The target was a DUF3568 family protein from unclassified Opitutaceae.

Target sequence: MTMKIPLVLSATLAVSALVTGCKTVDVSSRESGSMQAVYQYGEFSMLLNGTAPAAAAAAEAAIKELDLYAVSKKLNTYDAELVARTRKDQKVTIAINEVNSRQTMIKIRVGATGDLAVSRQIYDAVERNMAAGDKPAH

Starting minibinder sequence: SLKEKIKLLKKMVKKLIKKIEKKGGNSQESRNILNNLKNLQEILDSLQERVEKAEKKDKDEKEKKSFEEMIQFLFMMILFLAQQV

Computed backbone of the complex, before any changes:
């Protein structure tokens, strides 16, 4: 009985959403509490509360905070891409896509096959830097 | 089509909102779930508007792929929240 409705709805969307390796990961969101990140194909995806420029600025600050080597950045009005390297020479790609004026999606990949722990660490740093950037002293 | 997928996701969110409101819970957990569902509703409304504008103009294939990725992410979030309701 408990599976009737979810099974039918899942079957309707399953054709477009069945992607091998798709799973959710619990992350702390300072504002939402129990929001989930999606880890799929080695990419860590999450929503941020803010605009794409704010998220890009926070990602730049996170790269510096975590002592990563910045390689390149492409900054547009509604999207951005930042590339960096870790001390172990893993490539870090941060893709930012604004959904609306309040919410932006961030995707993080570390290395060719992904690294969930490092990606989580980068996300946490981005989130910290978004909160600091949103609150001027006075 | 992207429009039909968004419509289905909006229906799923609306059903979940009705379900949690019908239960009448006033716990912090229930309020958090409801807030997340309302957030998803706003996101889906914004995405639907962007998809409709893109379909009326000659579409960029890169933009279409971006919409599909956003829809997939939102579907996973809705399924996660459905398990909590």
């Amino acid at each position: 009985m408990t599976m009737k409705i979810p099974l039918v709805l899942s079957a309707t969307l399953a054709v477009s959403a069945l992607v091998t390796g798709c799973k959710t990961v619990d992350v702390s969101s300072r504002e939402s509490g129990s929001m989930q990140a999606v880890y799929q194909y080695g990419e860590f995806s999450m929503l941020l509360n803010g605009t794409a420029p704010a998220a890009a600025a926070a990602a730049e600050a996170a790269i510096k905070e975590l002592d990563l080597y910045a390689v390149s950045k492409k900054l547009n009005t509604y999207d951005a891409e930042l590339v960096a390297r870790t001390r172990k020479d893993q490539k870090v790609t941060i893709a930012i896509n604004e959904v609306n004026s309040r919410q932006t999606m961030i995707k993080i990949r570390v290395g060719a096959t992904g690294d969930l722990a490092v990606s989580r660490q980068i996300y946490d740093a981005v989130e910290r830097n978004m909160a600091a950037g949103d609150k001027p002293a006075h | 089509s992207l429009k039909e997928k968004i419509k289905l996701l909006k229906k799923m969110v609306k059903k979940l909102i009705k379900k949690i409101e019908k239960k009448g819970g006033n716990s912090q957990e229930s309020r958090n779930i409801l807030n997340n569902l309302k957030n998803l509703q706003e996101i889906l409304d914004s995405l639907q508007e962007r998809v409709e504008k893109a379909e009326k103009k000659d579409k960029d294939e890169k933009e279409k792929k971006s919409f599909e990725e956003m829809i997939q992410f939102l579907f996973m979030m809705i399924l996660f929240l459905a398990q909590q309701v």

All structures and outcomes were computed, with effects judged from interface scores rather than measured in experiments.

The first variant carried N39Q in helix 2 of the binder, where Asn39 had formed a hydrogen bond with the target's Gln103. The modelled interaction got stronger, and this variant became the current lead. Gln39 gave up that bond and lay against target Met35, as did the neighbouring binder residue Leu40. Glutamine's extra methylene may have helped it reach the methionine.

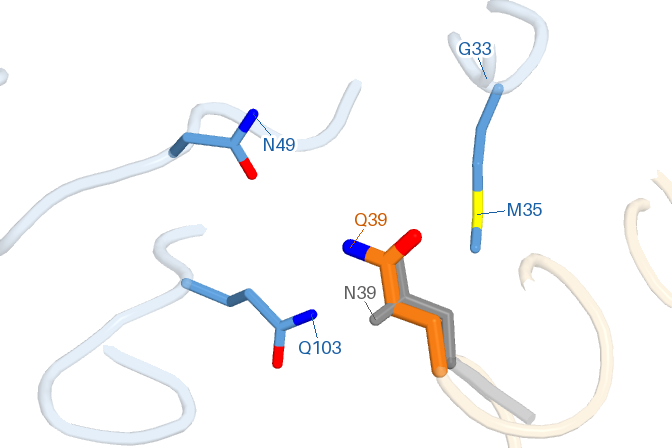
N39Q near target Met35 and Gln103, with the old side chain gray, the new one orange and target residues blue. In every panel, a dashed line is a polar contact in that particular model; the text goes by what most predictions agree on, which may be fewer bonds.

Next, K15R was paired with S46A. The binder's Lys15, in helix 1, had no lasting contact, while Ser46, in helix 2, hydrogen-bonded to target Asn100. The pair underperformed in silico and was dropped. Ala46 still touched Asn100, but the bond was gone and the binder shifted. Loss of the hydroxyl was a plausible cause, though it was not tested alone.

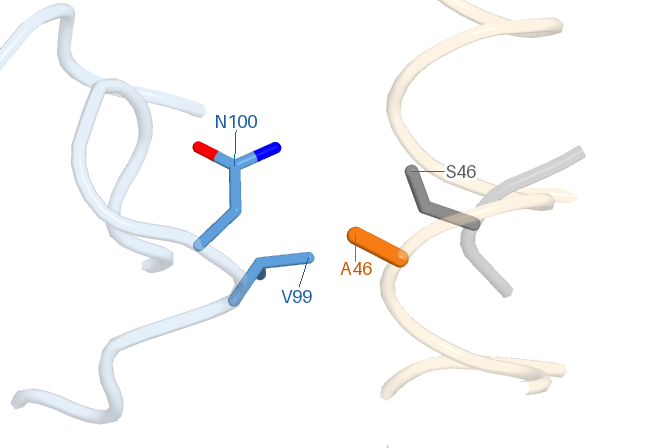
S46A beside target Val99 and Asn100.

E42D and E69R altered the binder's salt bridges, from Glu42 in helix 2 to target Arg102 and from Glu69 in helix 3 to target Lys107. This variant came out behind in the prediction. Both bridges vanished as the binder moved, leaving Asp42 grazing target Asn100 and Arg69 grazing target Glu43. Shortening one acid, reversing the other's charge, or both could have been responsible.

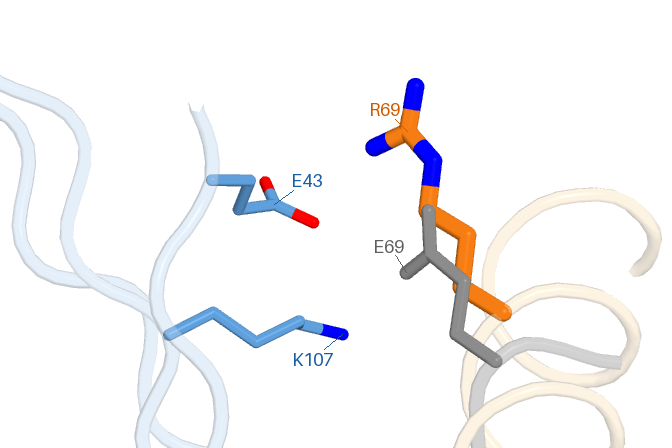
E69R with target Glu43 and Lys107.

Another variant combined Q39A with F75Y in helix 3. Gln39 had rested on target Met35, and Phe75 on target Leu13 and Ser16. The result was inferior by the score. Ala39 had no stable partner, and Tyr75 lay against target Val15 and Val19 instead. The cost may have come from the lost methionine contact or from adding a hydroxyl to a nonpolar ring.

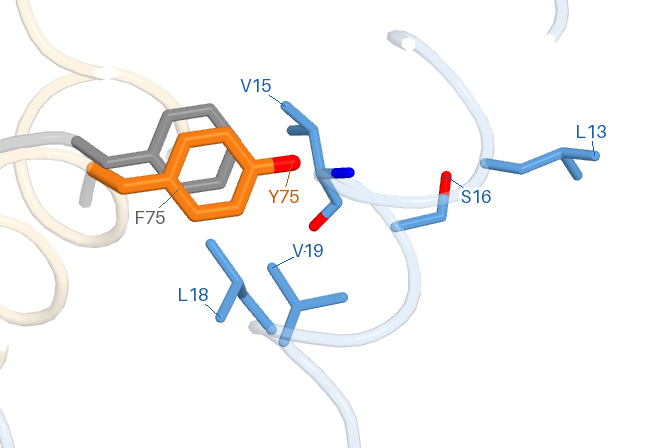
F75Y among target Leu13, Val15, Ser16 and Val19.

L8V shortened a leucine in the binder's helix 1 that made no consistent contact with the target. The prediction was essentially unchanged, so the current lead still carried only N39Q. Although the binder's placement shifted, Val8 also stayed out of the interface, which probably explained the indifference.

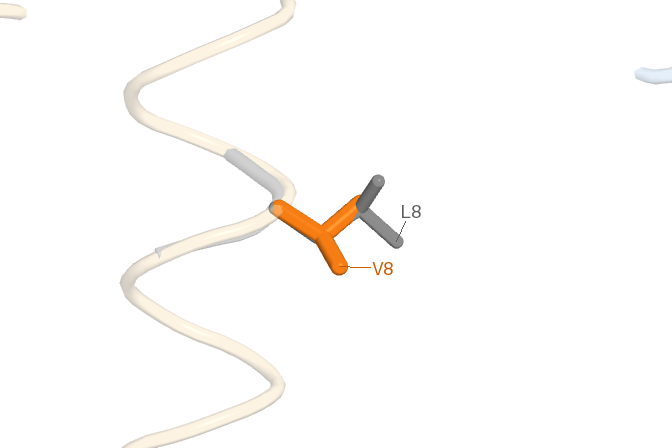
L8V, with the old binder laid onto the new pose and no target residue near enough to draw.

M70W put a bulky ring into helix 3, where the binder's Met70 had nestled against target Asn97, Val99 and Met105. The modelled interaction got weaker. Trp70 kept the latter two partners but lost Asn97, and new contacts elsewhere, including a bond from binder Gln39 to target Asn49, did not compensate. A flexible methionine may have followed these strands better than a rigid indole.

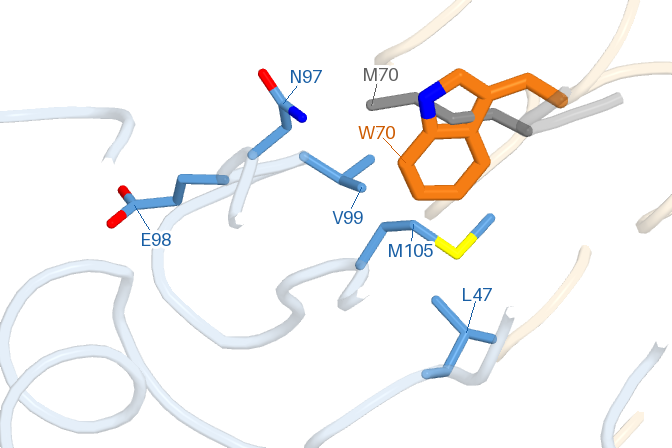
M70W against target Asn97, Val99 and Met105.

K5Q and F73L were then made together. The binder's Lys5 had no regular partner, whereas Phe73, in helix 3, covered target Val38, Ser45, Met46, Leu47 and Met105. This variant came out far ahead in the prediction and became the current lead. Leu73 touched the same residues in a shifted pose, and Gln5 reached target Leu13. Binder Met77 gained target Leu47, while both it and binder Phe80 left target Gln36. The smaller leucine may have let the helix settle better on this largely nonpolar patch, but neither substitution was isolated.

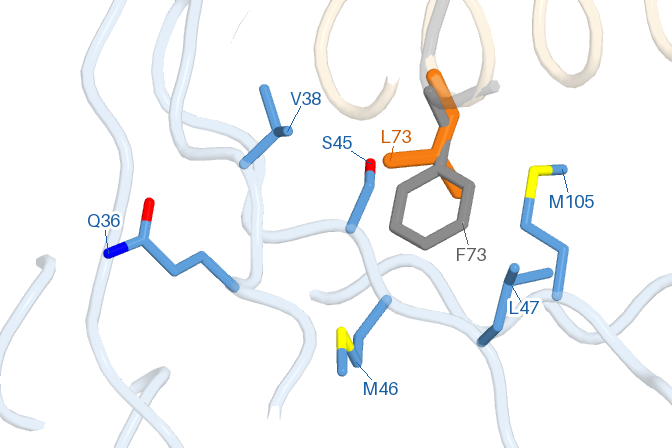
F73L amid target Val38, Ser45, Met46, Leu47 and Met105.

M76D introduced a charge into helix 3, where the binder's Met76 had touched target Cys22 and Val38. It underperformed the current lead in silico. Asp76 kept Val38 and formed a salt bridge with target Lys23, but lost Cys22, while binder Phe80 moved from target Thr24 to Gln36. In this setting, the bridge apparently did not repay the altered packing.

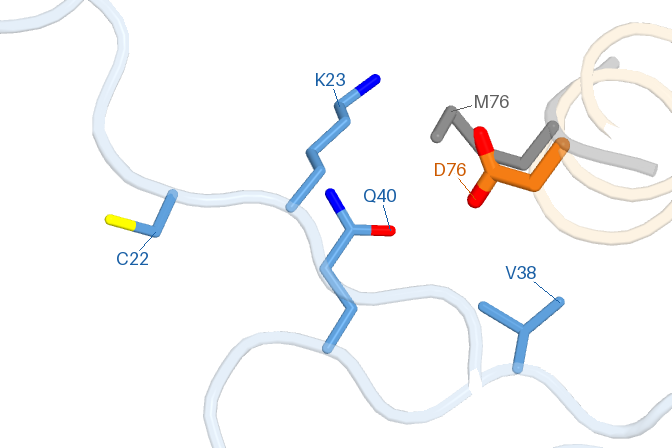
M76D near target Cys22, Lys23 and Val38.

N35S and I43A both trimmed helix 2 of the binder. Asn35 had no persistent contact, and Ile43 leaned on target Gln103. Superior by the score, this variant became the current lead. Ser35 only brushed target Glu31 and Ser32, but binder Ala43 and Gln39 made backbone hydrogen bonds with Gln103, and binder Asn36 bonded to the backbone of target Ser34. Binder Gln39 and Leu73 left target Met35 and Leu47, respectively. Less bulk may have let the helix approach more closely, though the credit belonged to the pair.

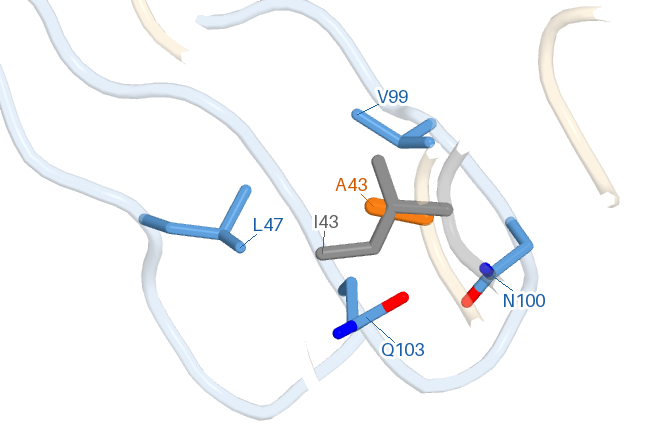
I43A with target Leu47, Val99, Asn100 and Gln103.

On this new background, M76D was combined with E4G. The binder's Glu4 lacked a steady partner, and Met76 now touched target Val19, Cys22 and Val38. The variant finished about level in the prediction and was not kept. Gly4 stayed out of the interface, Asp76 retained only Val38, and binder Gln72 lost its bond to target Gln40. Binder Gln39 regained target Met35, but the contacts did not clearly explain why the losses were tolerated.

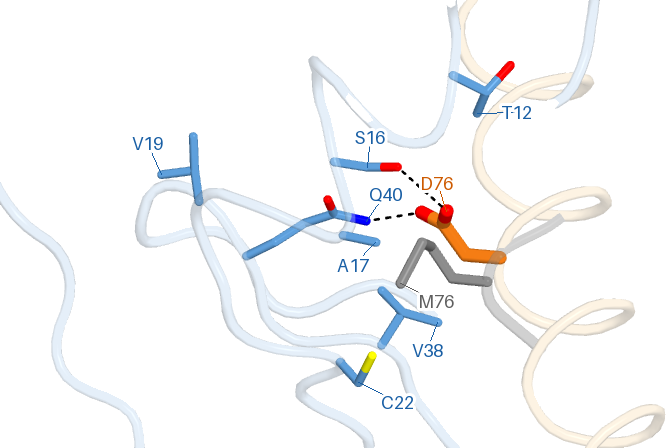
M76D with target Val19, Cys22, Val38 and Gln40.

Near the end of the binder's helix 3, L79Q replaced a leucine touching target Ile5, and F80I replaced a ring lying on target Cys22, Thr24 and Val38. The modelled interaction hardly changed, and the current lead stayed. Gln79 found no lasting partner, while Ile80 met target Thr24 and Gln36. This end of the helix seemed to accept more than one arrangement.

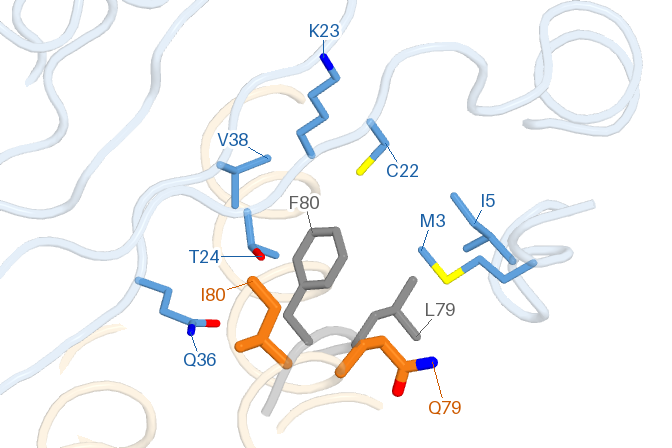
F80I and L79Q near target Ile5, Cys22, Thr24, Gln36 and Val38.

M76A cut back the binder methionine that spanned target Val19, Cys22 and Val38. By the score, it was inferior. Ala76 made only glancing contact with Cys22 and Val38. Since aspartate had still reached Val38 on this background, alanine was perhaps simply too short.

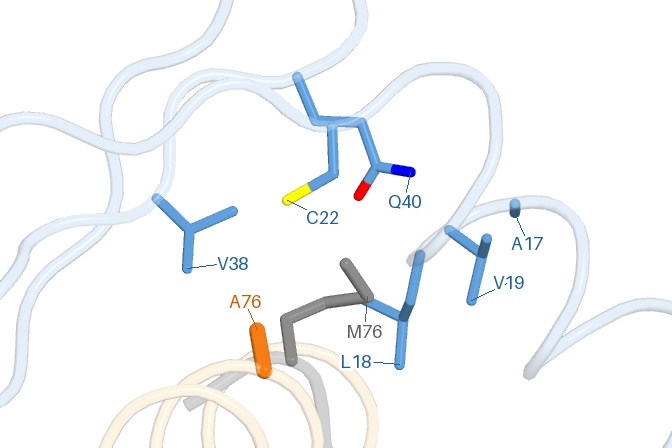
M76A facing target Val19, Cys22 and Val38.

The next variant joined L9V, at a binder position with no stable contact, to M70L, where methionine met target Asn97, Val99 and Met105. It came out behind in the prediction. Val9 remained uninvolved, and Leu70, like tryptophan before it, lost Asn97. Binder Arg50 also lost its bond to the backbone of Val99. This again suggested that methionine's reach mattered, although L9V could have contributed.

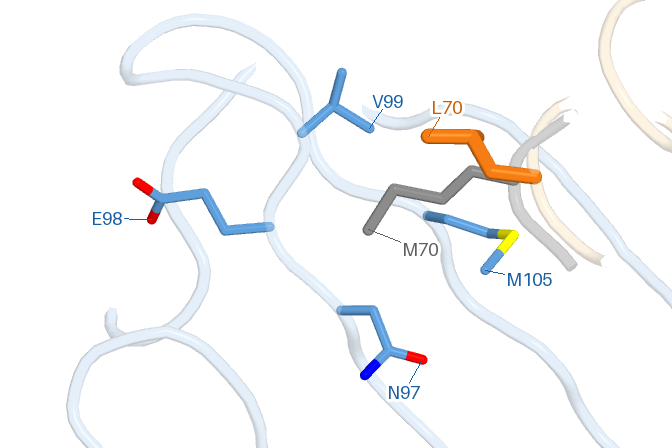
M70L beside target Asn97, Val99 and Met105.

E42Q neutralised the binder glutamate that paired with target Arg102 and touched Gln103, while L79V shortened the leucine on target Ile5. The variant performed about equally in silico and was set aside. Gln42 kept Gln103 without the salt bridge, and Val79 lost Ile5. Neither lost contact therefore appeared essential.

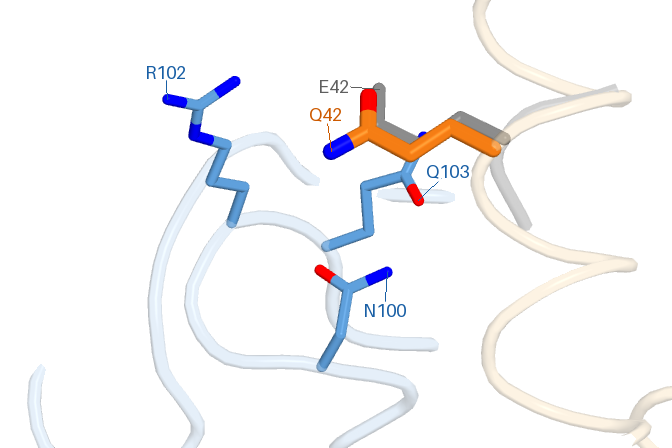
E42Q with target Asn100, Arg102 and Gln103.

L8A was tried with M76I. The binder's Leu8 lay outside the interface, and Met76 rested on target Val19, Cys22 and Val38. Predicted binding stayed much the same, leaving the current lead in place. Ala8 made no regular contact, while Ile76 held Cys22 and Val38. A branched nonpolar side chain apparently supplied enough of methionine's packing.

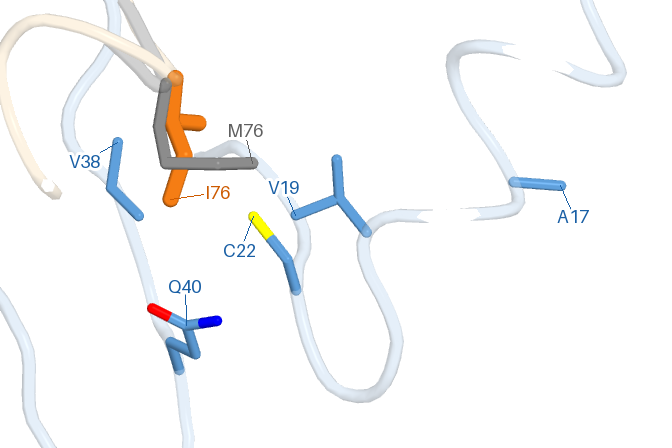
M76I near target Val19, Cys22 and Val38.

M76D was then made alone on the current lead, again replacing the methionine on target Val19, Cys22 and Val38. It was comparable by the score and was not adopted. The binder shifted, Asp76 kept only Val38, and binder Phe80 exchanged target Cys22 for Gln36. Because the same substitution had been unfavourable before N35S and I43A, its effect seemed to depend on the rest of the interface.

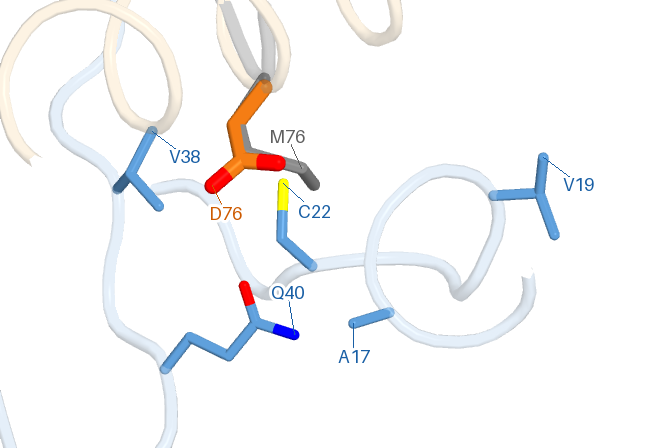
M76D among target Ala17, Val19, Cys22, Val38 and Gln40.

S46I and F75I replaced the binder's Ser46, which hydrogen-bonded to target Asn100, and Phe75, which by now had no steady contact. The variant underperformed by a wide margin in silico. The complex could not be modelled reliably, so no new contacts could be assigned. Isoleucine at position 46 lacked the hydroxyl and may have crowded Asn100, but an effect of F75I could not be excluded.

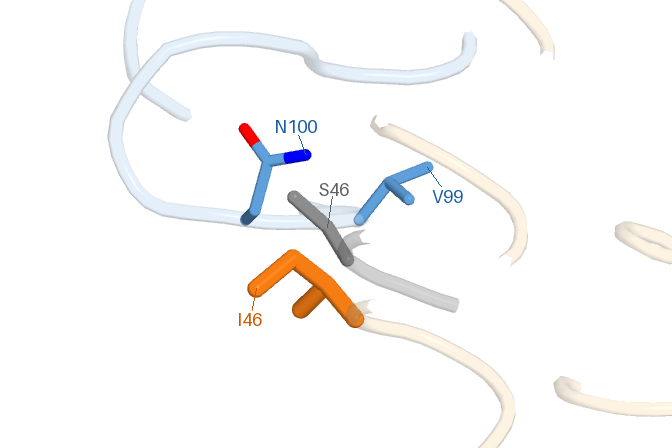
S46I with target Val99 and Asn100.

Q39R and M77K added positive charges to the binder. Gln39 had a backbone hydrogen bond with target Gln103, and Met77 sat on target Met35, Met46 and Leu47. The modelled interaction weakened. Arg39 kept its bond and added one to target Asn49, whereas Lys77 left the nonpolar cluster and bonded to the backbone of target Gln36. A charge probably suited that cluster poorly, though the substitutions were not separated.

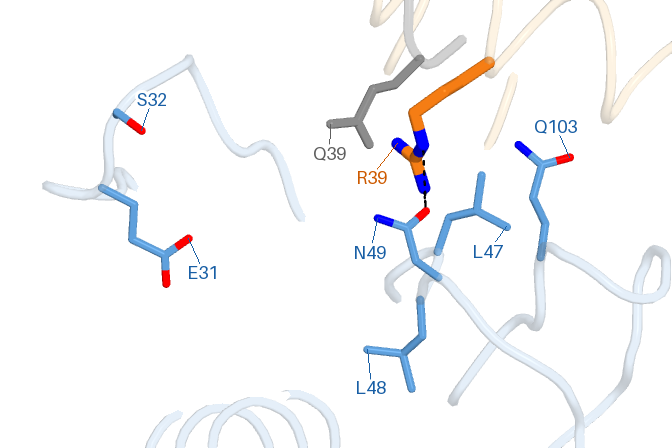
Q39R near target Asn49 and Gln103.

S66D and E69W changed helix 3, where the binder's Ser66 hydrogen-bonded to target Asn97 and Glu69 paired with target Lys107. The prediction showed little difference, and neither was carried forward. Asp66 kept the bond but sat near the like charge of target Asp79, while Trp69 spread over target Asn97, Met105, Ile106 and Lys107. Added packing may have offset the poorer electrostatics.

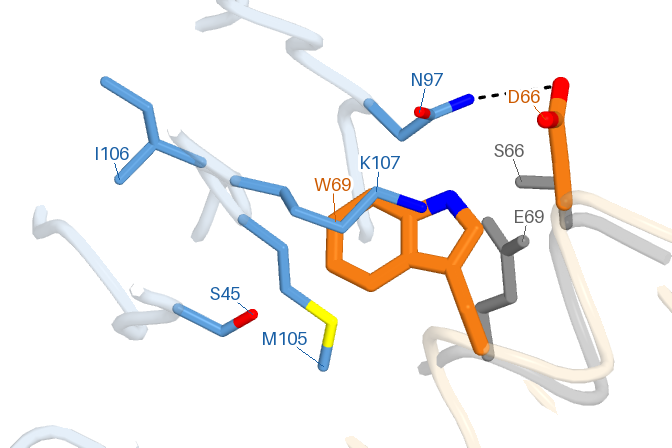
E69W and S66D with target Asn97, Met105, Ile106 and Lys107.

The best design overall carried K5Q, N35S, N39Q, I43A and F73L, and it came out far ahead of the starting design in the prediction, with a confidently modelled interface.

Final sequence: SLKEQIKLLKKMVKKLIKKIEKKGGNSQESRNILSNLKQLQEALDSLQERVEKAEKKDKDEKEKKSFEEMIQLLFMMILFLAQQV

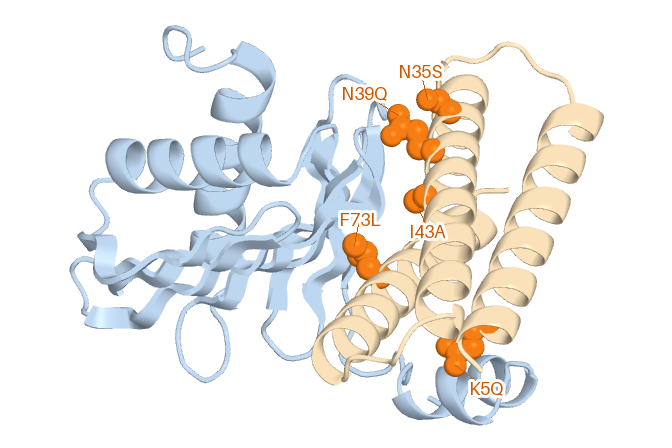
The final complex, with the target pale blue, the binder pale orange and side chains that differ from the start as orange spheres.

Taken together, the predictions favoured a binder that laid nonpolar side chains from helix 3 across the target's strands. These were a flexible Met70 on target Asn97, Val99 and Met105, Leu73 on target Val38, Met46 and Met105, and Met77 on target Met35, Met46 and Leu47. Binder position 76 accepted methionine or isoleucine against target Val38, with aspartate tolerated only on the later background. Along helix 2, the predictions favoured glutamine at 39, a small residue at 43 beside target Gln103, and serine at 46 bonding to target Asn100, although the last two preferences, like those at 73 and 77, rested on paired substitutions.

Binder positions 8, 79 and 80 were permissive, and either salt bridge could be given up in some combination. The clearest changes to avoid were tryptophan at 70 and alanine at 76. Paired substitutions also argued against alanine at 39, replacing Ser46, lysine at 77, and shortening Glu42 while reversing the charge at 69.